Changing a minibinder against a papain-family protein from Rotaria sordida

The target was the peptidase C1A papain C-terminal domain-containing protein of Rotaria sordida.

Target sequence: MALSPQNLIDCSGKYGNMGCNGGFMDASFQYIKDNKGIDTEESYPYEAQDGKCRFKRANVGATDTGFVDLPKGNETALTIAIATVGPISSAMDASQTSFQFYSSGVYDEPKCTTNLDHTLVLVGYGTAKNGTKKQDYYIGKNSWGTDWGMDGYILMSRNKKDQCGIADLASYPLV

Starting minibinder: LVAWYRRRYGGELTPAARRHLDLVALLDYPPPSAAMFEKSLADLGIARDDPDYAEVMRLARARDYDAARRVVYARLRR

Backbone model:
């Protein structure tokens, strides 16, 4: 069930979110906990601008009971969480042209920074082998449709010095 | 994301797993701006007088980023 980012845009400002200018995963999870819910996308559609809070309890699609932040920069803790908890929300630097037009393979971008500007859902990890070389990766789901990447998925470099800040702002909701 | 989960774990989602997935997918940052597409076209070596440049920038300015990306992908496959 799709949940409403517009509900967050309009209603979560006191938690530190900045409306259409962005937000933080833990502020959003805390809002949802305190508010005892977040509305469905269908009932509270995205408008791409700040508006008045129009939350309706009858339209709640999900709740949470809190969140867990993973240790900043700790890729071992991140892989353990992916394996034991499930999908993890992670922020990363998506500003590079190579990310915008990623199509396949393990994404390895030396120009990537830790200036976080985009969110991925990390759903797995693995290792690709090319002869004697191996490339560790995370499996991430992007929000840019199925034409981007591999049916909307990306293999992000893993254990390559926290490339793109992939382990810097990772968290998951408590449900 | 749901289809991926079913493939990976071989079953139907529990309500808790569904809530977990829906919540982690919730926070999107805005898509790239038209300026980011323009920078990317330059990085790819697509000249400003190229018909593909014009079409990509028209779509990006209209915020049709999926279509803009499809033009770039089609170009790169040629």
């Amino acid at each position: 069930m799709a949940l409403s980012p517009q509900n967050l845009i309009d209603c979560s400002g006191k938690y530190g979110n900045m409306g259409c200018n962005g937000g933080f995963m833990d502020a959003s999870f805390q809002y949802i906990k305190d508010n005892k819910g977040i509305d469905t996308e269908e009932s509270y559609p995205y408008e791409a601008q700040d508006g008045k809070c129009r939350f309706k309890r009858a339209n709640v699609g999900a709740t949470d009971t809190g969140f867990v932040d993973l240790p900043k920069g700790n890729e071992t803790a991140l892989t353990i969480a992916i394996a034991t908890v499930g999908p993890i929300s992670s922020a990363m630097d998506a500003s590079q042209t190579s990310f915008q037009f990623y199509s396949s393979g393990v994404y390895d971008e030396p120009k990537c920074t830790t200036n976080l500007d985009h969110t991925l859902v990390l759903v797995g990890y693995g290792t690709a082998k090319n002869g004697t070389k191996k490339q560790d990766y995370y499996i991430g789901k992007n929000s840019w449709g199925t034409d981007w990447g591999m049916d909307g998925y990306i293999l992000m470099s893993r254990n390559k010095k926290d490339q793109c800040g992939i382990a810097d702002l990772a968290s998951y909701p408590l449900v | 994301l749901v289809a991926w989960y079913r493939r990976r774990y071989g079953g139907e989602l529990t309500p808790a797993a569904r809530r977990h997935l829906d919540l982690v997918a919730l926070l999107d940052y805005p898509p790239p701006s038209a300026a980011m597409f323009e920078k990317s076209l330059a990085d790819l070596g697509i000249a400003r007088d190229d018909p593909d440049y014009a079409e990509v920038m028209r779509l990006a300015r209209a915020r049709d980023y999926d279509a803009a990306r499809r033009v770039v992908y089609a170009r790169l496959r040629r």

Every structure and binding outcome here was predicted from a modeled interface, not measured.

Round 1 made H20E+D22I+V24S in the binder's second helix. H20 and D22 had hydrogen-bonded to the backbone of target P87 and M1, respectively, and V24 had rested against target V121 and P173. Introduced into this binder, the changes were a predicted setback for binding. The pose shifted: I22 met target F29 and P173, and S24 hydrogen-bonded to target K141. These gains probably could not repay the lost backbone bonds and valine packing.

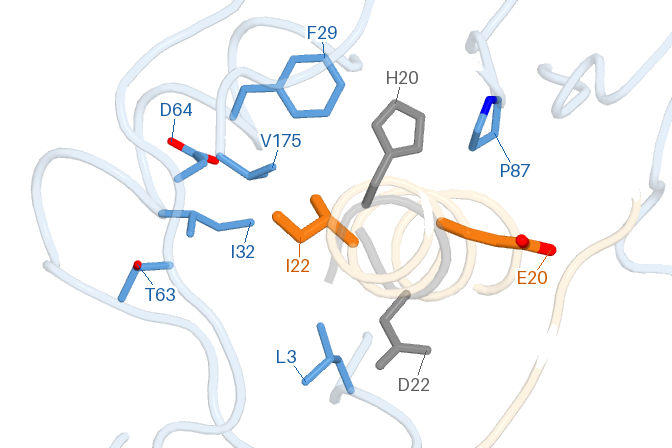
D22I and H20E near target L3, F29 and P87, with old side chains gray, new ones orange and target residues blue. The close-ups each come from a single predicted structure, whose polar contacts are dashed; some don't hold up in repeat predictions, and the text doesn't count them.

Round 2 tried L23D+R70K on the starting design. Binder L23 had nestled against target L3 and P173, while R70, in the fifth helix, formed a salt bridge with target D147. With these changes, the binder was predicted to bind far less readily. It could not be placed reliably, but a carboxylate would be expected to suit leucine's nonpolar surroundings poorly.

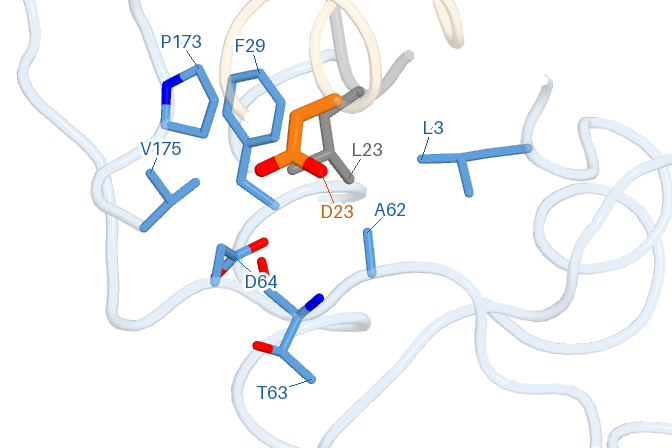
L23D near target L3, A62 and P173.

Round 3 was L27F+Y29R+F37I. Binder L27 had touched target G23, F24 and M25; Y29, in the following loop, had touched target G22 and H118 and hydrogen-bonded to the G23 backbone; and F37, in the third helix, had leaned on target F101. The variant's predicted engagement with the target faded. F27 found target M25, S28, F29 and T119, but R29 only grazed target S143 and I37 only grazed Q100. Giving up the aromatic contacts may have outweighed the new packing.

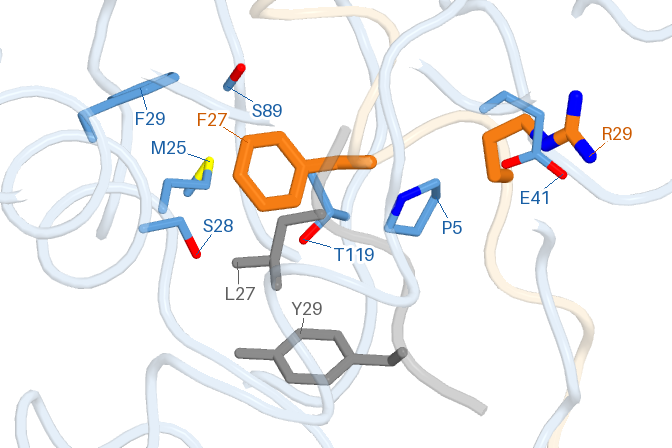
L27F and Y29R near target M25, S28, F29 and T119.

Round 4 paired L44S+R70K. Binder L44, in the third helix, had covered target T97 and F101, and R70 had paired with target D147. The predicted effect was to weaken binding greatly, and no dependable pose emerged. Serine offers little nonpolar surface, and lysine keeps arginine's charge without its broad hydrogen-bonding group. R70K had now accompanied two large drops, which cast suspicion on it without isolating it.

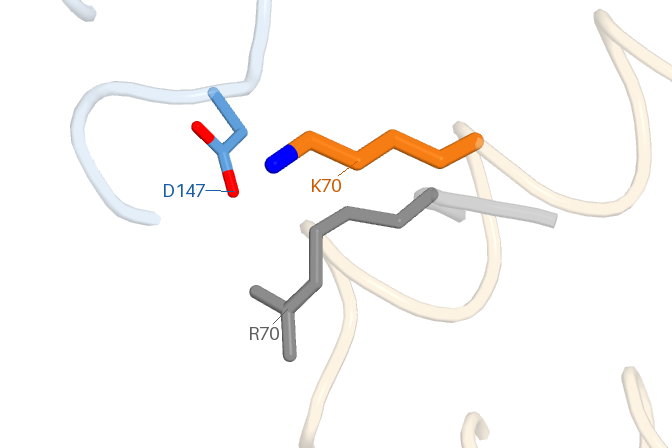
R70K near target D147, with the variant laid onto the earlier design's pose.

Round 5 made D28E+S40Q. Binder loop residue D28 had only brushed target S143, whereas S40, in the third helix, hydrogen-bonded to target T97 and lay against F101. The pair was a major setback for predicted binding. The binder's placement was uncertain, leaving no contacts to explain the drop, though either longer side chain might have fitted awkwardly.

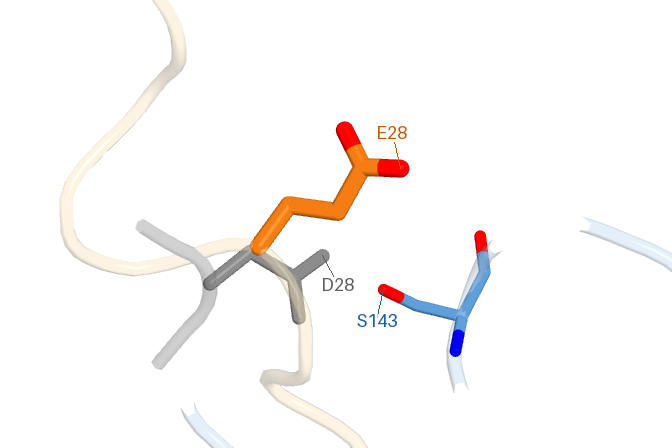
D28E beside target S143.

Round 6 tried L1F+L26R+Y29D. Binder L1 had touched target K141, L26 had sat among target L3, S4, P5, L8 and I38, and Y29 had lain by target G22, G23 and H118. So changed, the binder was expected to bind less readily. Its pose was again unreliable. Putting charges in place of a well-enclosed leucine and an aromatic ring was a plausible cause.

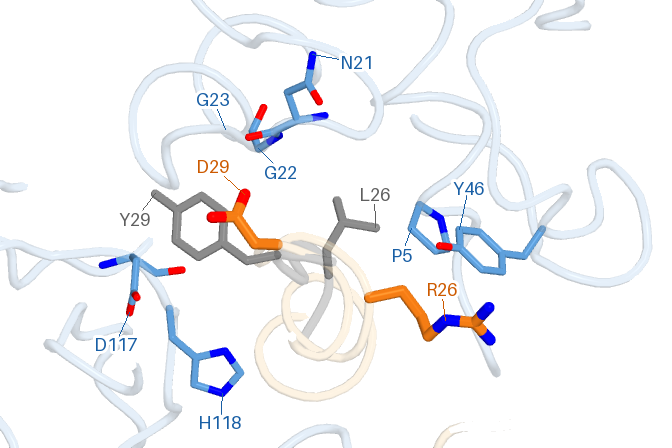
Y29D and L26R near target P5, G22, G23 and H118.

Round 7 was Y9I+L21F+Y29I. Binder Y9, in the first helix, had skimmed target I82, L21 had rested on target P87, and Y29 had met target G22, G23 and H118. Modeled engagement remained about steady, so the starting design stayed the best so far. I9 made no lasting contact, F21 kept target P87, and I29 touched target P5 while its backbone hydrogen-bonded to S143. Another hydrophobic residue could apparently stand in for tyrosine at position 29.

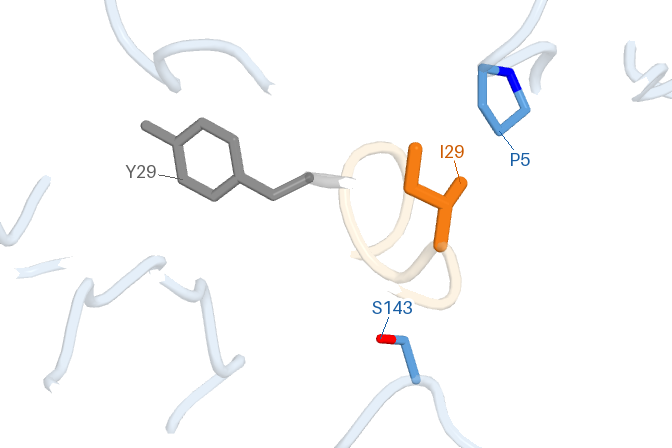
Y29I near target P5 and S143, with the old binder laid onto the new pose.

Round 8 combined S40D+V72A. Both binder residues had touched target F101, V72 from the fifth helix, and S40 had also hydrogen-bonded to target T97. The changes weakened predicted binding and left no trustworthy pose. Adding a charge beside the F101 ring while trimming its nonpolar cover may have been costly.

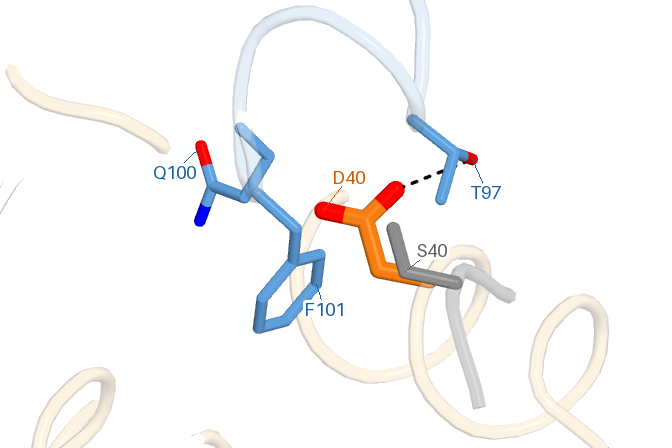
S40D near target T97, Q100 and F101.

Round 9 made L44P+R70W, replacing the binder's leucine on target T97 and F101 and its arginine on target D147. Together they were a predicted setback for binding. No pose was convincing, but proline tends to disrupt helices and tryptophan cannot form a salt bridge, so either could have contributed.

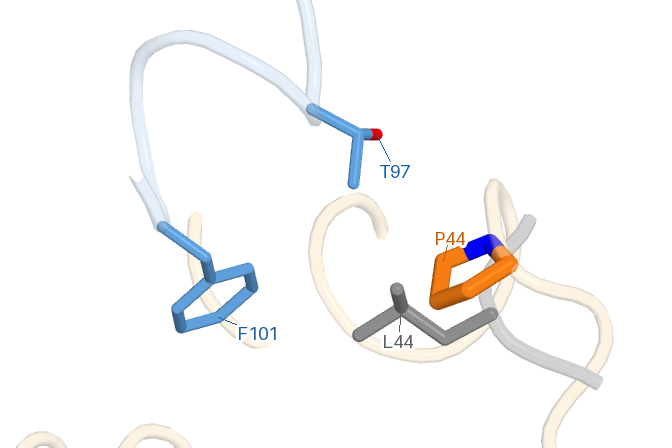
L44P near target T97 and F101, with the variant laid onto the earlier design's pose.

Round 10 tried Y29W+P30Q+R69F. Binder Y29 had contacted target G22, G23 and H118, its loop neighbor P30 had just reached target C20, and R69, in the fifth helix, had lain on target F101 and W144. The binder was now predicted to bind more readily, and this became the best design so far.

W29 spread across target P5, L8, I9, G22 and G23. Q30 hydrogen-bonded to the target's G23 backbone and, through its own backbone, to S143 and W144; unlike proline, glutamine has a backbone NH to donate. F69 joined target F101, W144 and W148, an aromatic cluster that probably suited a ring better than a charge. Binder D28 also gained a salt bridge with target K141. No single change could be given the credit.

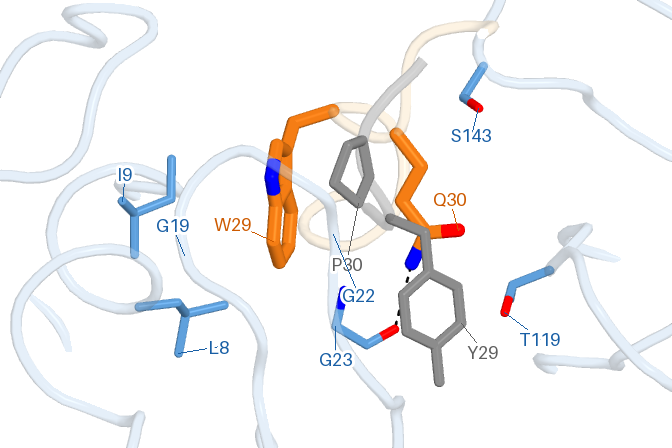
Y29W and P30Q near target L8, I9, G23 and S143, with the old binder laid onto the new pose.

Round 11 added R19Q+D28N to that design. Binder R19, in the second helix, had touched target A62 and V175, while D28 had paired with target K141 and touched S143. Predicted engagement intensified, making this the best design so far, with the changes of rounds 10 and 11 carried forward. Q19 kept its packing and hydrogen-bonded to the backbone of target T63. N28 traded the salt bridge for hydrogen bonds to the backbone of target T119 and K141, and lay against V121 and S143. Amides can both donate and accept hydrogen bonds, which likely suited these stretches of backbone. Binder W29 meanwhile moved off target G22 and gained C20, and Q30 lost its bond to target G23.

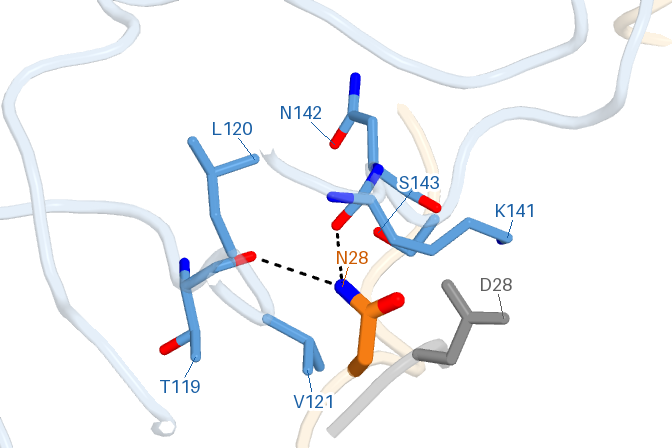
D28N near target T119, V121, K141 and S143.

Round 12 was L1V+M36Y. Binder L1 had touched target V121 and K141, and M36, in the third helix, had touched target S95 and Q100. The changes left predicted binding about as it was and were not kept. Y36 retained methionine's partners and hydrogen-bonded to target D117, but V1 made only glancing contacts, and binder Y73 lost its bond to the target G149 backbone. Gains and losses may have canceled.

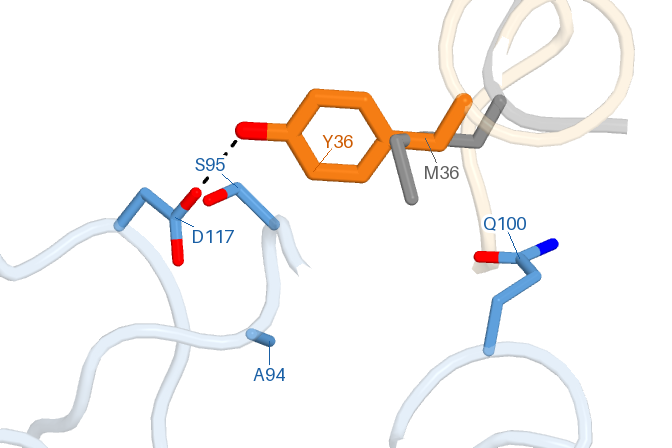
M36Y near target S95, Q100 and D117.

Round 13 made L44F+Y65H+F69M. Binder L44 had covered target T97 and F101, Y65 had brushed target W144, and F69 had sat among target F101, W144 and W148. The set was a severe setback for predicted binding. F44 kept leucine's partners and H65 had no stable contact, while M69 touched target Q100 and F101 but neither tryptophan. Leaving the aromatic cluster seemed the likeliest cost, consistent with round 10.

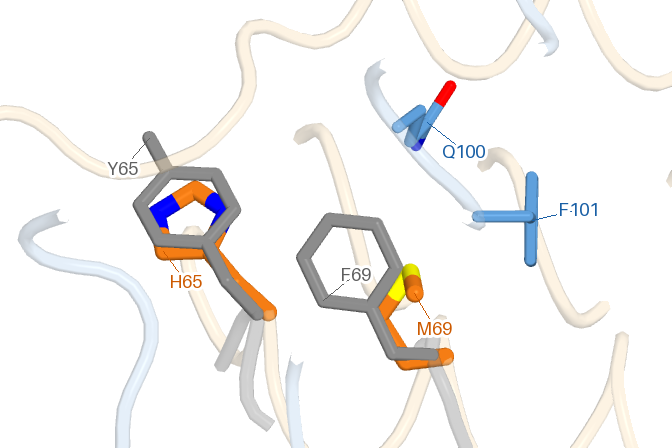
F69M and Y65H near target Q100 and F101, with the old binder laid onto the new pose.

Round 14 tried L1G+M36S+S40Q. Binder L1 had met target V121 and K141, M36 had met target S95 and Q100, and S40 had hydrogen-bonded to target T97 while touching Q100 and F101. With these changes, the binder was expected to bind much less readily. G1 lost steady contact and S36 scarcely reached target Q100. Q40 exchanged the T97 bond for bonds to target Q100 and the S95 backbone. Lost packing could explain the drop, although S40Q had also accompanied the large one in round 5.

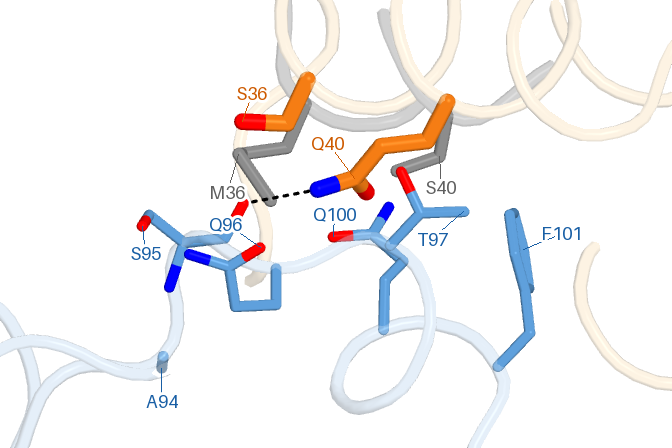
S40Q and M36S near target S95, T97, Q100 and F101.

Round 15 paired K39E+Y73M. Binder K39, in the third helix, had grazed target S95 and T97. Y73, in the fifth, had lain against target F101, Y102, S103 and W148 and hydrogen-bonded to the backbone of Y102 and G149. The variant's modeled engagement faded. M73 held only target F101, E39 had no lasting contact, and binder S40 slipped off target T97. Methionine probably could not replace tyrosine's combination of ring and hydroxyl.

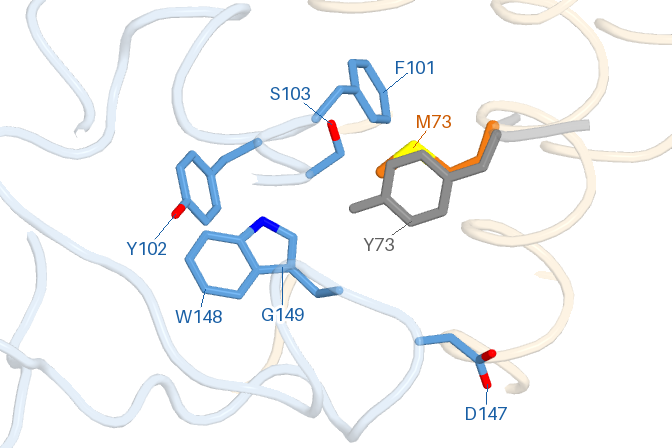
Y73M near target F101, Y102, W148 and G149.

Round 16 was N28P+P32Q, both in the loop after the binder's second helix. N28 had hydrogen-bonded to the backbone of target T119 and K141, and P32 had rested on target W144. The changes sharply weakened predicted binding. Q32 still touched W144, but P28 made no steady contact, and binder Q30 lost its backbone bond to target W144. Proline likely removed the asparagine's anchoring bonds and reshaped the loop.

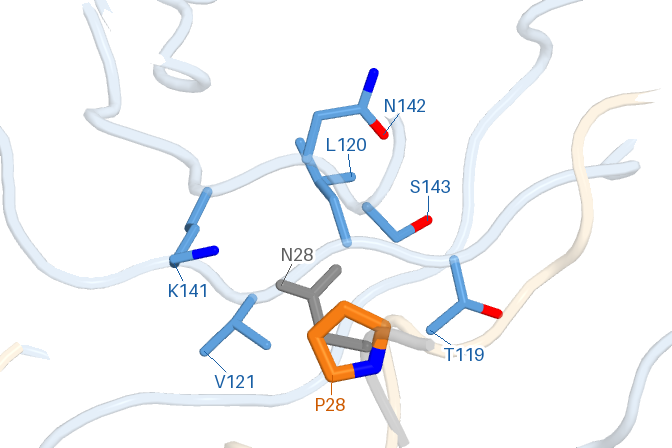
N28P near target T119, K141 and S143.

Round 17 made W4I+H20F+F37W. Binder W4, in the first helix, had touched target V123 and Y153; H20 had touched target Y172 and P173 and hydrogen-bonded to the P87 backbone; and F37 had leaned on target F101. These changes were a predicted setback for binding. F20 gained packing on target V85, P87 and V175, and W37 added target Q100, but I4 lost target Y153. As in round 1, histidine's backbone bond disappeared, and extra packing may not have compensated for these losses.

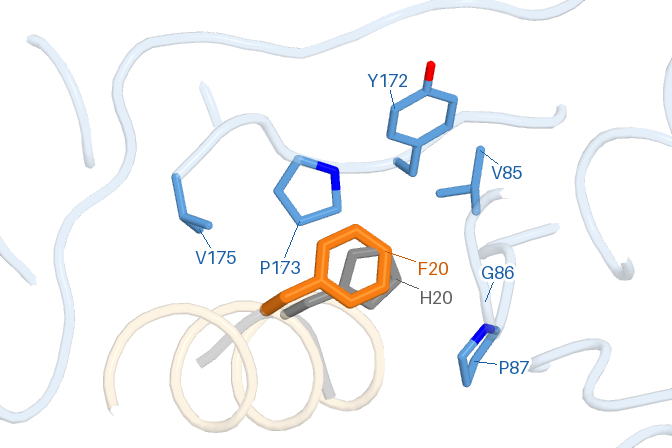
H20F near target V85, P87, Y172 and P173.

The best design overall came from round 11 and carried R19Q+D28N+Y29W+P30Q+R69F. Its interface was modeled with confidence, and its predicted binding was far better than the starting design's.

Final sequence: LVAWYRRRYGGELTPAARQHLDLVALLNWQPPSAAMFEKSLADLGIARDDPDYAEVMRLARARDYDAAFRVVYARLRR

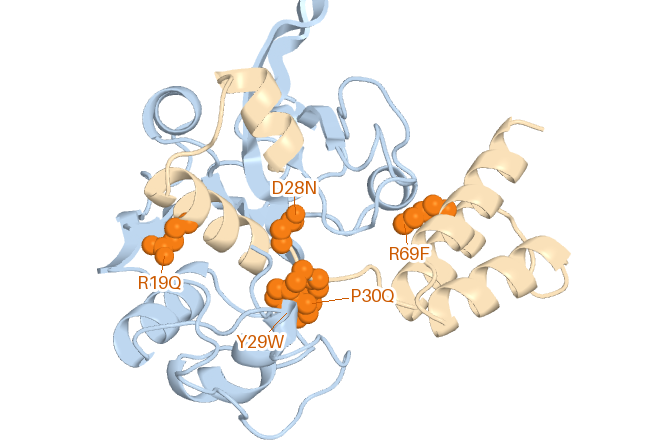
The final complex, with the target pale blue, the binder pale orange and the side chains that differ from the start as orange spheres.

Because changes always came in groups, the preferences at single positions remained inferences. Around target F101, W144 and W148, the predictions favored aromatic binder residues F69 and Y73, supported by F37, L44 and V72. They also favored hydrophobic L23, V24 and L26 against target L3, L8, V121 and P173, and a large nonpolar ring, W29, by target P5 and I9. Among the binder's polar residues, they favored Q19, H20, N28 and Q30 for hydrogen bonds along the target chain, a small S40 at target T97, and R70 opposite target D147. They argued against charges at binder positions 23, 26 and 29, methionine in place of the rings at 69 and 73, larger residues at 40, and proline at 28 or 44.